# Nanobody substitutions against a DUF2190 family protein

## The starting design

The starting design is a nanobody that sits against strands and neighboring loops of a DUF2190 family protein from Moraxellaceae.

Target: MANTTKSAIVAVTMLAMSELIGNRFVSAKGKQATADDPIFGIVPVDAKQGESVAVEILGVGIVESGGAIERGDKVGSDAQGCAVKSETGQFIALSSASGANEPVKVLLR

Starting nanobody: DVQLQESGGGLVQAGGSLRLSCAASGSFSDQSKSGWWRQAPGKEREFVARISSSGSTTLADSVKGRFTISIDSAENTLALQMNRLKPEDTAVYYCFAWGSDPYWGQGTQVTVSS

Backbone model:
């Protein structure tokens, strides 16, 4: 299987304001990102409400796909914080996913 | 690095059962997601089953009602119980674990004969 590794990551600590599912996008409000929220970064591990978590905000991150993505696509969040192809997406896919539930590399900036 | 080792594959007749196991160098409770994928010759890799650190499970439609995924915390193993096997289930089955970085096992062959 392909080796998928994050690189050049900058992370900041944030308080989880709700349960967070790891490897998904998080908003600046400390909640799992939705399609309407600006994305703060990727939470790399699960968190319970009230826990401090490192959130990845810059670099090449790895996020769970919510659907098919091609390398080069613009990427934003779906309703569950997963990466989806989006014409208005904040990030660029650096790898592909054939469908949902797959790791995909994204450029966080 | 998390290293993953599958076991329990083999040849079985249609209608039979197999139990796959995956051992990890790190704790499965530290992984956000763990699960099984499979790949038949000439086909794309296919999702089979996933279990979260909280115990929530998801199975592919093609295996619902026949396969069960679980974590044995005491032995730190991920298991896939496969019942009522069909020839279409023939594939290499890969253990998958994703905490910070995703990791894959080397795979174990499951062959279902009619």
């Amino acid at each position: 299987m392909a080796n998928t590794t994050k690189s050049a990551i900058v992370a900041v600590t944030m308080l989880a304001m709700s349960e967070l599912i790891g490897n998904r996008f998080v908003s600046a409000k400390g909640k799992q990102a939705t399609a309407d929220d600006p994305i703060f970064g990727i939470v790399p591990v699960d968190a319970k409400q009230g826990e401090s978590v490192a959130v990845e905000i810059l670099g090449v991150g790895i996020v769970e796909s919510g659907g098919a993505i091609e390398r080069g696509d613009k990427v934003g969040s779906d309703a569950q914080g997963c990466a989806v192809k989006s014409e208005t997406g904040q990030f660029i896919a650096l790898s592909s996913a054939s469908g949902a539930n797959e790791p995909v590399k994204v450029l966080l900036r | 690095d998390v290293q993953l080792q599958e076991s329990g594959g083999g040849l079985v007749q249609a209608g039979g059962s197999l139990r796959l196991s995956c051992a990890a160098s790190g704790s499965f409770s530290d992984q956000s997601k763990s699960g099984w994928w499979r790949q038949a010759p000439g086909k794309e890799r296919e999702f089979v089953a996933r279990i979260s650190s909280s115990g929530s499970t998801t199975l592919a439609d093609s295996v619902k009602g026949r396969f069960t995924i679980s974590i044995d915390s005491a032995e730190n193993t991920l298991a896939l119980q496969m019942n009522r096997l069909k020839p279409e289930d023939t594939a290499v089955y890969y253990c998958f674990a994703w905490g910070s970085d995703p990791y894959w096992g080397q795979g174990t062959q499951v062959t279902v004969s009619s």

Numbering runs sequentially along each chain, without antibody conventions. All structures are predictions, and every outcome is computed from them rather than measured.

In CDR3, W98 lies against the target's N23, I62, V63, E64 and P103. K33 in CDR1 and R50 in CDR2 form salt bridges with the target's E64, while S32 and S53 hydrogen-bond to its D46. Framework W37 rests against the target's N101 and E102. Each new design is compared with the working design, the best so far.

## K33→R and T58→K

K33 hydrogen-bonds to the target's G22 backbone and N23 and pairs with E64; T58 in CDR2 has no stable contact. The modelled interaction gets stronger, and both substitutions are kept. R33 retains the G22 and E64 links, and K58 adds a hydrogen bond to the target's N101. Either could account for the gain.

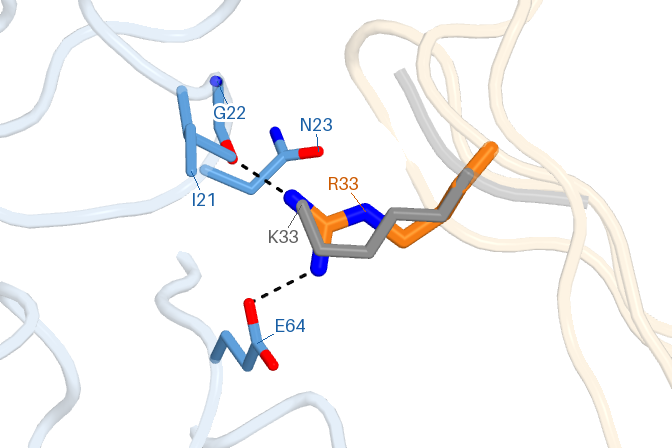
K33→R beside target I21, G22, N23 and E64, with the old side chain gray, the new one orange and target residues blue. These views use one predicted model apiece and draw its polar contacts as dashes; the text goes by what most predictions agree on, which may be fewer bonds.

## D101→A

D101 in CDR3 touches the target's T5 and K6 and hydrogen-bonds to the K6 backbone. The design ranks lower. Alanine only grazes target I62, and neighboring G99 and S100 lose hydrogen bonds, suggesting that a methyl group is too little to seat this loop.

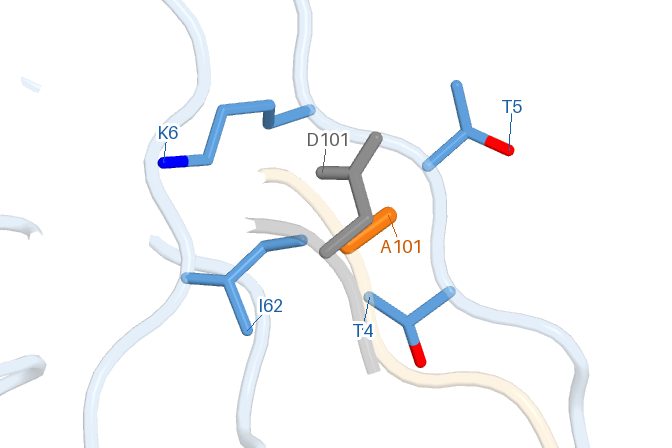
D101→A near target T4, T5, K6 and I62.

## R50→S and K58→R

R50 pairs with the target's E64, and both R50 and K58 hydrogen-bond to its N101. Changing them brings a predicted loss. R58 takes over the salt bridge, but neither new residue bonds to target N101, which may explain the cost.

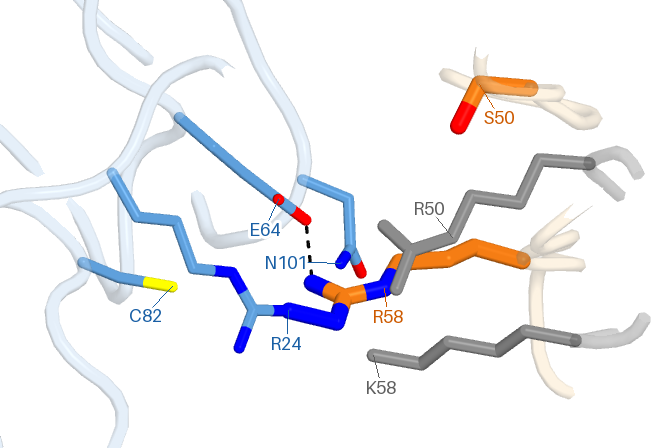
R50→S and K58→R near target R24, E64 and N101.

## S32→Y and W98→M

S32 hydrogen-bonds to the target's D46, and W98 covers the patch around its I62 and P103. This design ranks far lower, with no reliable placement on the target. Tyrosine may crowd a small site, or flexible methionine may replace the broad ring poorly.

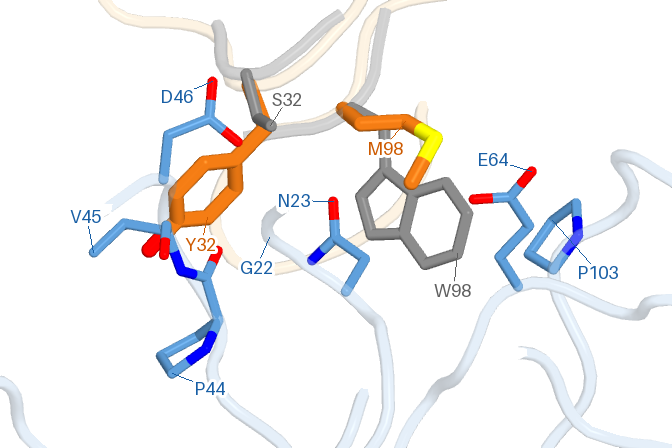
S32→Y and W98→M laid onto the earlier pose, near target N23, D46, E64 and P103.

## R33→A and W98→F

R33 binds the target's G22 backbone and E64, which W98 also touches. The predicted loss is large, and the binding mode becomes uncertain. A charge disappears and a ring shrinks together, so their costs cannot be separated.

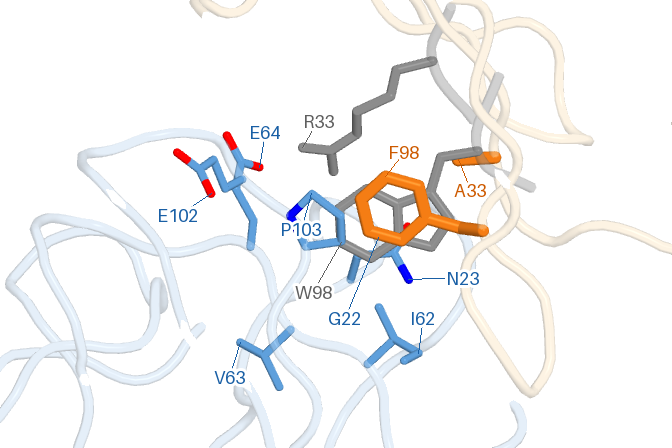
R33→A and W98→F near target G22, N23, I62, E64 and P103.

## S32→A and G99→E

S32 bonds to the target's D46, and the backbone of G99 in CDR3 bonds to its N23. The pair is computed to be strongly unfavorable, leaving no trustworthy pose. Alanine lacks the hydroxyl, and glutamate may not fit where glycine does.

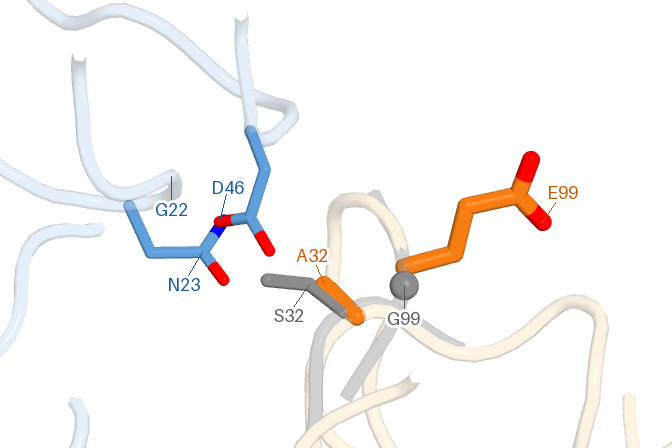
S32→A and G99→E laid onto the earlier pose, near target G22, N23 and D46.

## R33→S and P102→D

R33 links the target's G22 and E64, while P102 in CDR3 rests against its T4, I62 and P103. The modelled interaction gets weaker. D102 and D101 now form salt bridges with target K105, but S33 only brushes N23. The new charge pairs apparently cannot repay what is lost.

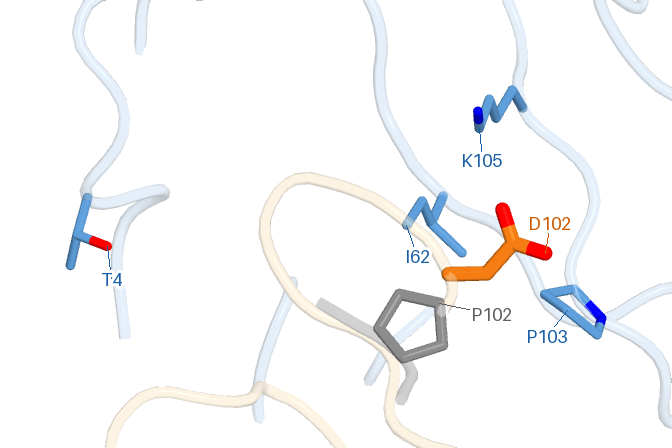
P102→D near target T4, I62, P103 and K105.

## R50→V and G99→R

R50 engages the target's E64 and N101, and G99 its N23. The design falls far down the ranking and has no dependable pose. As with glutamate, a long side chain at 99 may disturb the loop, though the accompanying substitution again prevents a firm conclusion.

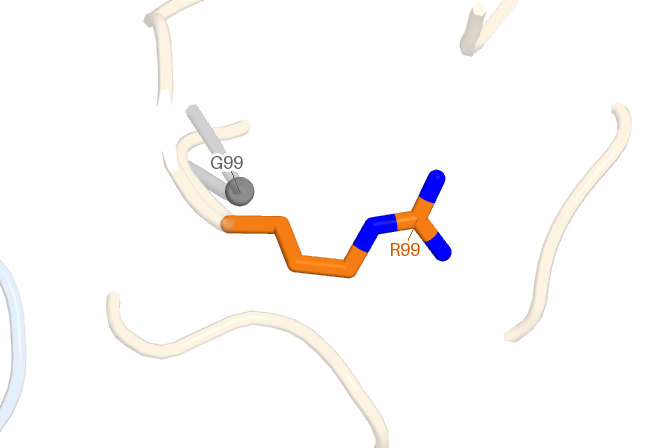
G99→R, with no target residue close enough to be drawn.

## R33→L

Here R33, the partner of the target's G22 backbone and E64, changes alone. A large predicted loss follows, and the complex cannot be placed with confidence. Leucine offers neither a hydrogen-bond donor nor a charge, both of which this polar site appears to want.

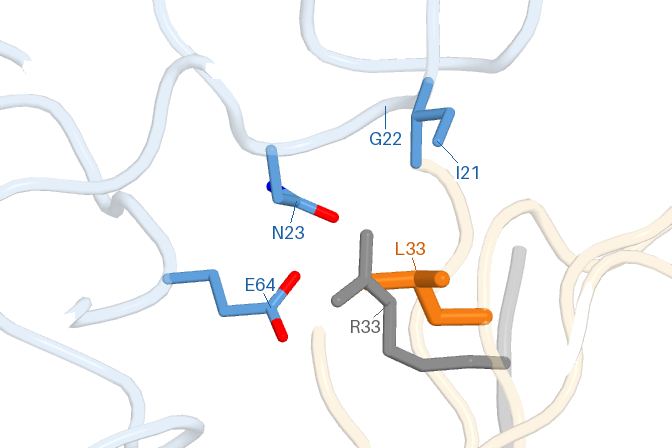
R33→L near target I21, G22, N23 and E64.

## R33→W and D101→R

R33 holds the target's G22 and E64, and D101 lies along its T5 and K6. The modelled interaction gets much weaker, with no settled pose. Tryptophan cannot replace the salt bridge, which may be explanation enough; the effect of R101 stays unknown.

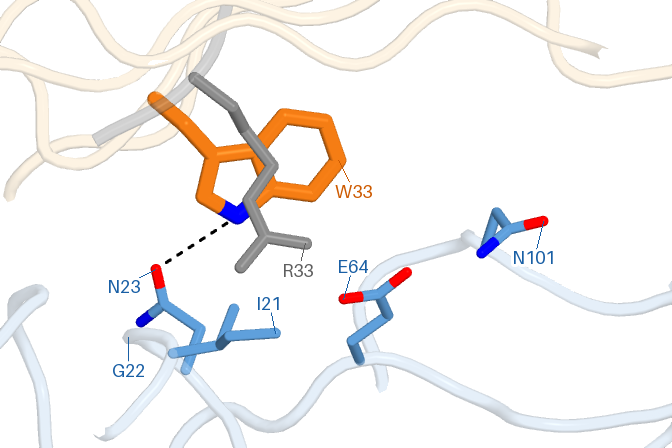
R33→W near target I21, G22, N23, E64 and N101.

## R33→E

This substitution reverses the charge that pairs with the target's E64, close to its R24. It is computed to be very unfavorable, and no reliable arrangement emerges. Repulsion from E64 probably outweighs any attraction to R24.

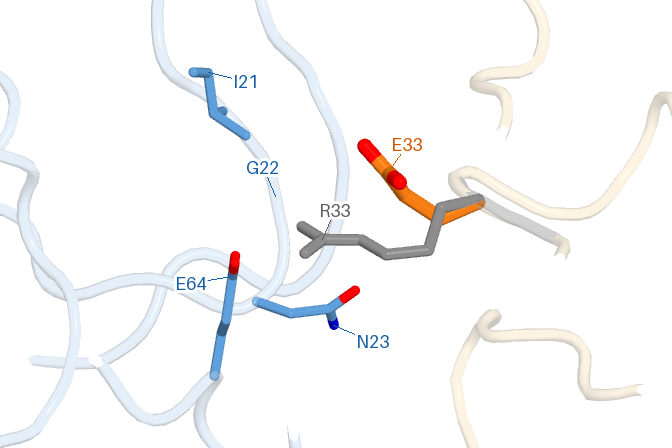
R33→E laid onto the earlier pose, near target I21, G22, N23 and E64.

## P102→A

P102 contacts the target's T4, I62 and P103. Alanine ranks higher and joins the working design. It keeps only the P103 contact, and the pose shifts: S52 and S54 in CDR2 hydrogen-bond to target D46, while R50 lets go of E64 and N101. Removing proline's backbone constraint may let the nanobody settle better. The D46 bonds alone are no explanation, since they also appear in lower-ranked designs.

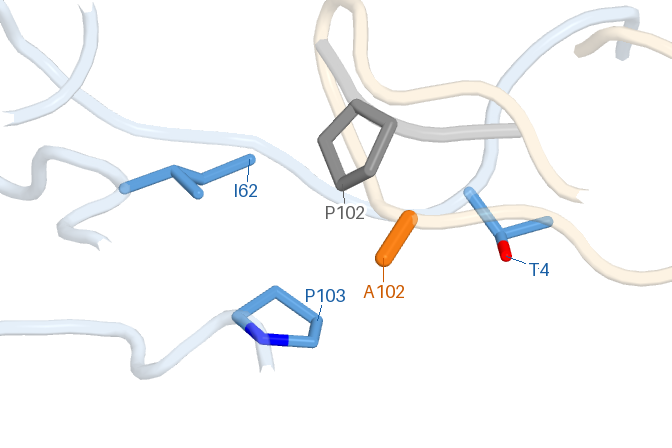
P102→A near target T4, I62 and P103.

## S56→R and S100→D

S56 in CDR2 only skims the target's D46, as S100 in CDR3 does its I62. The result is a predicted gain, and both carry forward. R56 pairs with target E19 and lies against I21, and R50 regains E64. D100 makes only glancing contacts, so arginine is the likelier contributor, though neither is tested alone.

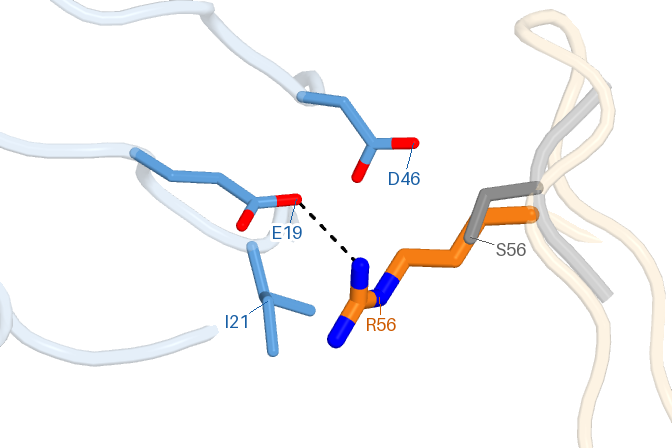
S56→R near target E19, I21 and D46.

## R56→F

R56 reaches the target's E19 and I21. With phenylalanine the modelled interaction gets weaker, so arginine stays. The ring lies against target E19 and D46, acidic neighbors that presumably prefer a positive charge.

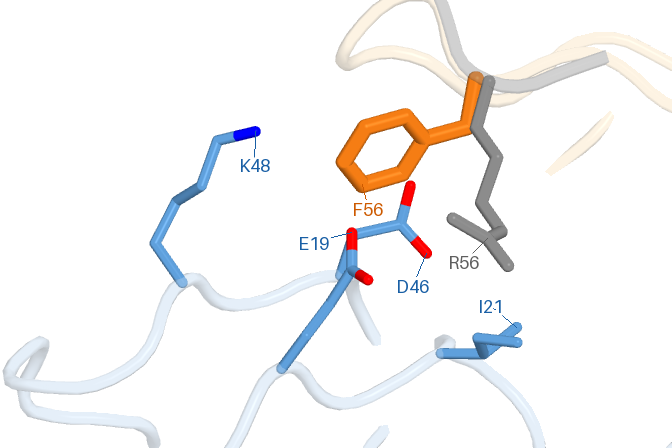
R56→F near target E19, I21, D46 and K48.

## Q31→Y

Q31 in CDR1 makes no lasting contact with the target. The substitution is computed to be favorable and is retained. Y31 makes none either, and although D100 now touches target T5, the contacts do not explain the gain.

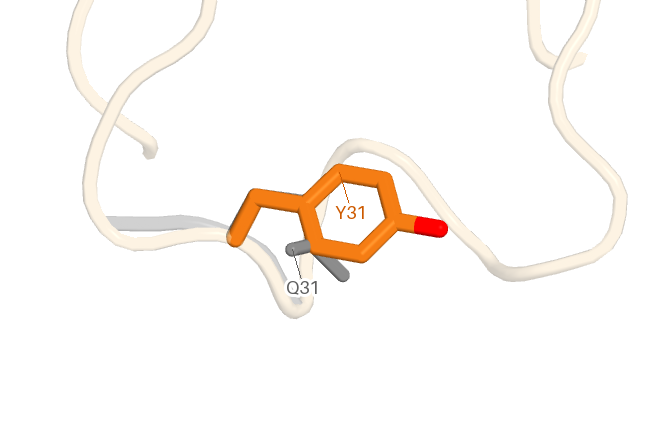
Q31→Y, with no target residue close enough to be drawn.

## R50→H and D101→W

R50 pairs with the target's E64 near its like-charged R24, and D101 now pairs with its K105. The design ranks higher and becomes the working design. W101 spreads across target I62, S95, P103, V104 and K105, while H50 has no stable contact and R56 loses E19. The broad ring plausibly buries surface that alanine could not, but removing a positive charge near R24 may also help.

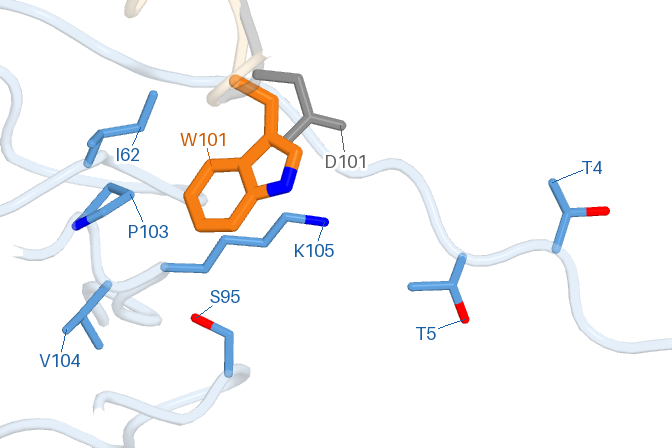
D101→W near target I62, S95, P103, V104 and K105.

## S32→Y and R33→S

S32 now hydrogen-bonds to the target's N23, and R33 still holds its G22 and E64. The predicted loss is large, with no credible pose. An earlier design containing S33 kept its pose, so tyrosine may add to the damage, although the backgrounds differ.

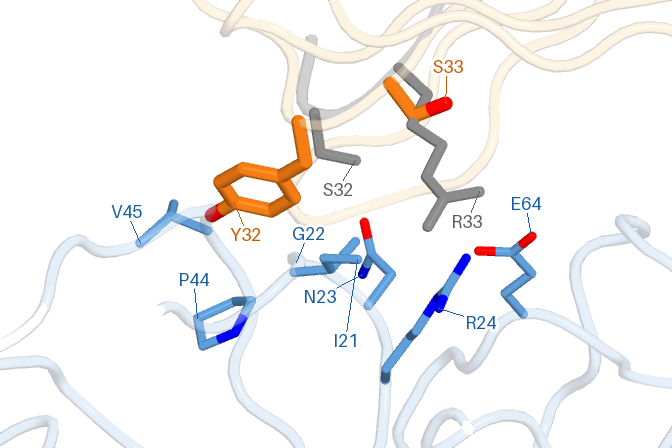
S32→Y and R33→S near target G22, N23, P44, V45 and E64.

## S32→G

S32 gives up the side chain that bonds to the target's N23. This design ranks far lower. Glycine only brushes target N23, P44 and V45, and new CDR2 contacts do not compensate. Losing the hydroxyl and loosening the loop are both plausible causes.

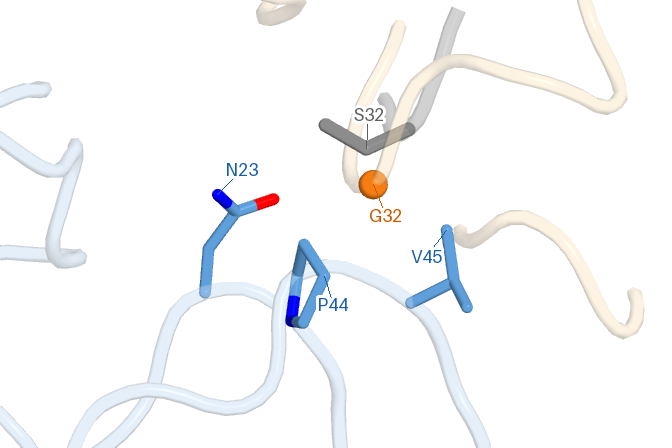
S32→G near target N23, P44 and V45.

## S32→P

The same serine, bonded to the target's N23, becomes proline. The modelled interaction gets weaker, though less sharply than with glycine. Proline also grazes target N23, P44 and V45; its rigidity may preserve some loop shape, but it cannot replace the hydroxyl.

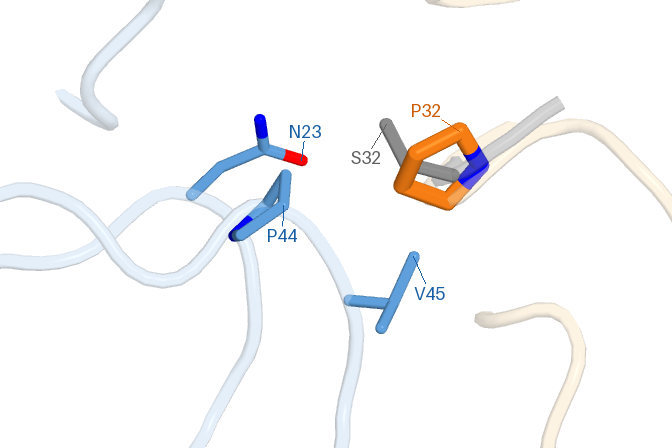
S32→P near target N23, P44 and V45.

## What the predictions favor

The best design is the one completed by R50→H and D101→W. It also carries Q31→Y, K33→R, S56→R, T58→K, S100→D and P102→A, ranks far higher than the start, and has a confidently predicted interface.

Final nanobody: DVQLQESGGGLVQAGGSLRLSCAASGSFSDYSRSGWWRQAPGKEREFVAHISSSGRTKLADSVKGRFTISIDSAENTLALQMNRLKPEDTAVYYCFAWGDWAYWGQGTQVTVSS

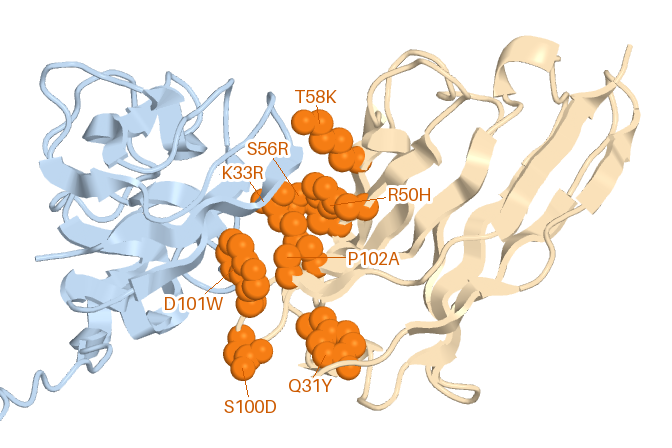
The final complex, with the target pale blue, the nanobody pale orange and side chains that differ from the start as orange spheres.

The predictions favor long, positive side chains facing the target's acidic residues. R33 links E64 to the G22 backbone, K58 reaches E64 and N101, and R56 pairs with D46 in the final model. Small hydroxyl groups serve nearby: S32 bonds to the target's N23, and S52 and S54 to its D46.

The target's surface around I62 and P103 appears to suit broad aromatic rings, supplied by W98 and W101, with a small A102 alongside. Framework W37 and F47 cover the target's N101. Keeping W98 and G99 is prudent, although both were changed only alongside other positions.

The predictions argue against neutral or acidic residues at binder position 33, any loss of serine at 32, phenylalanine in place of R56, and alanine at 101.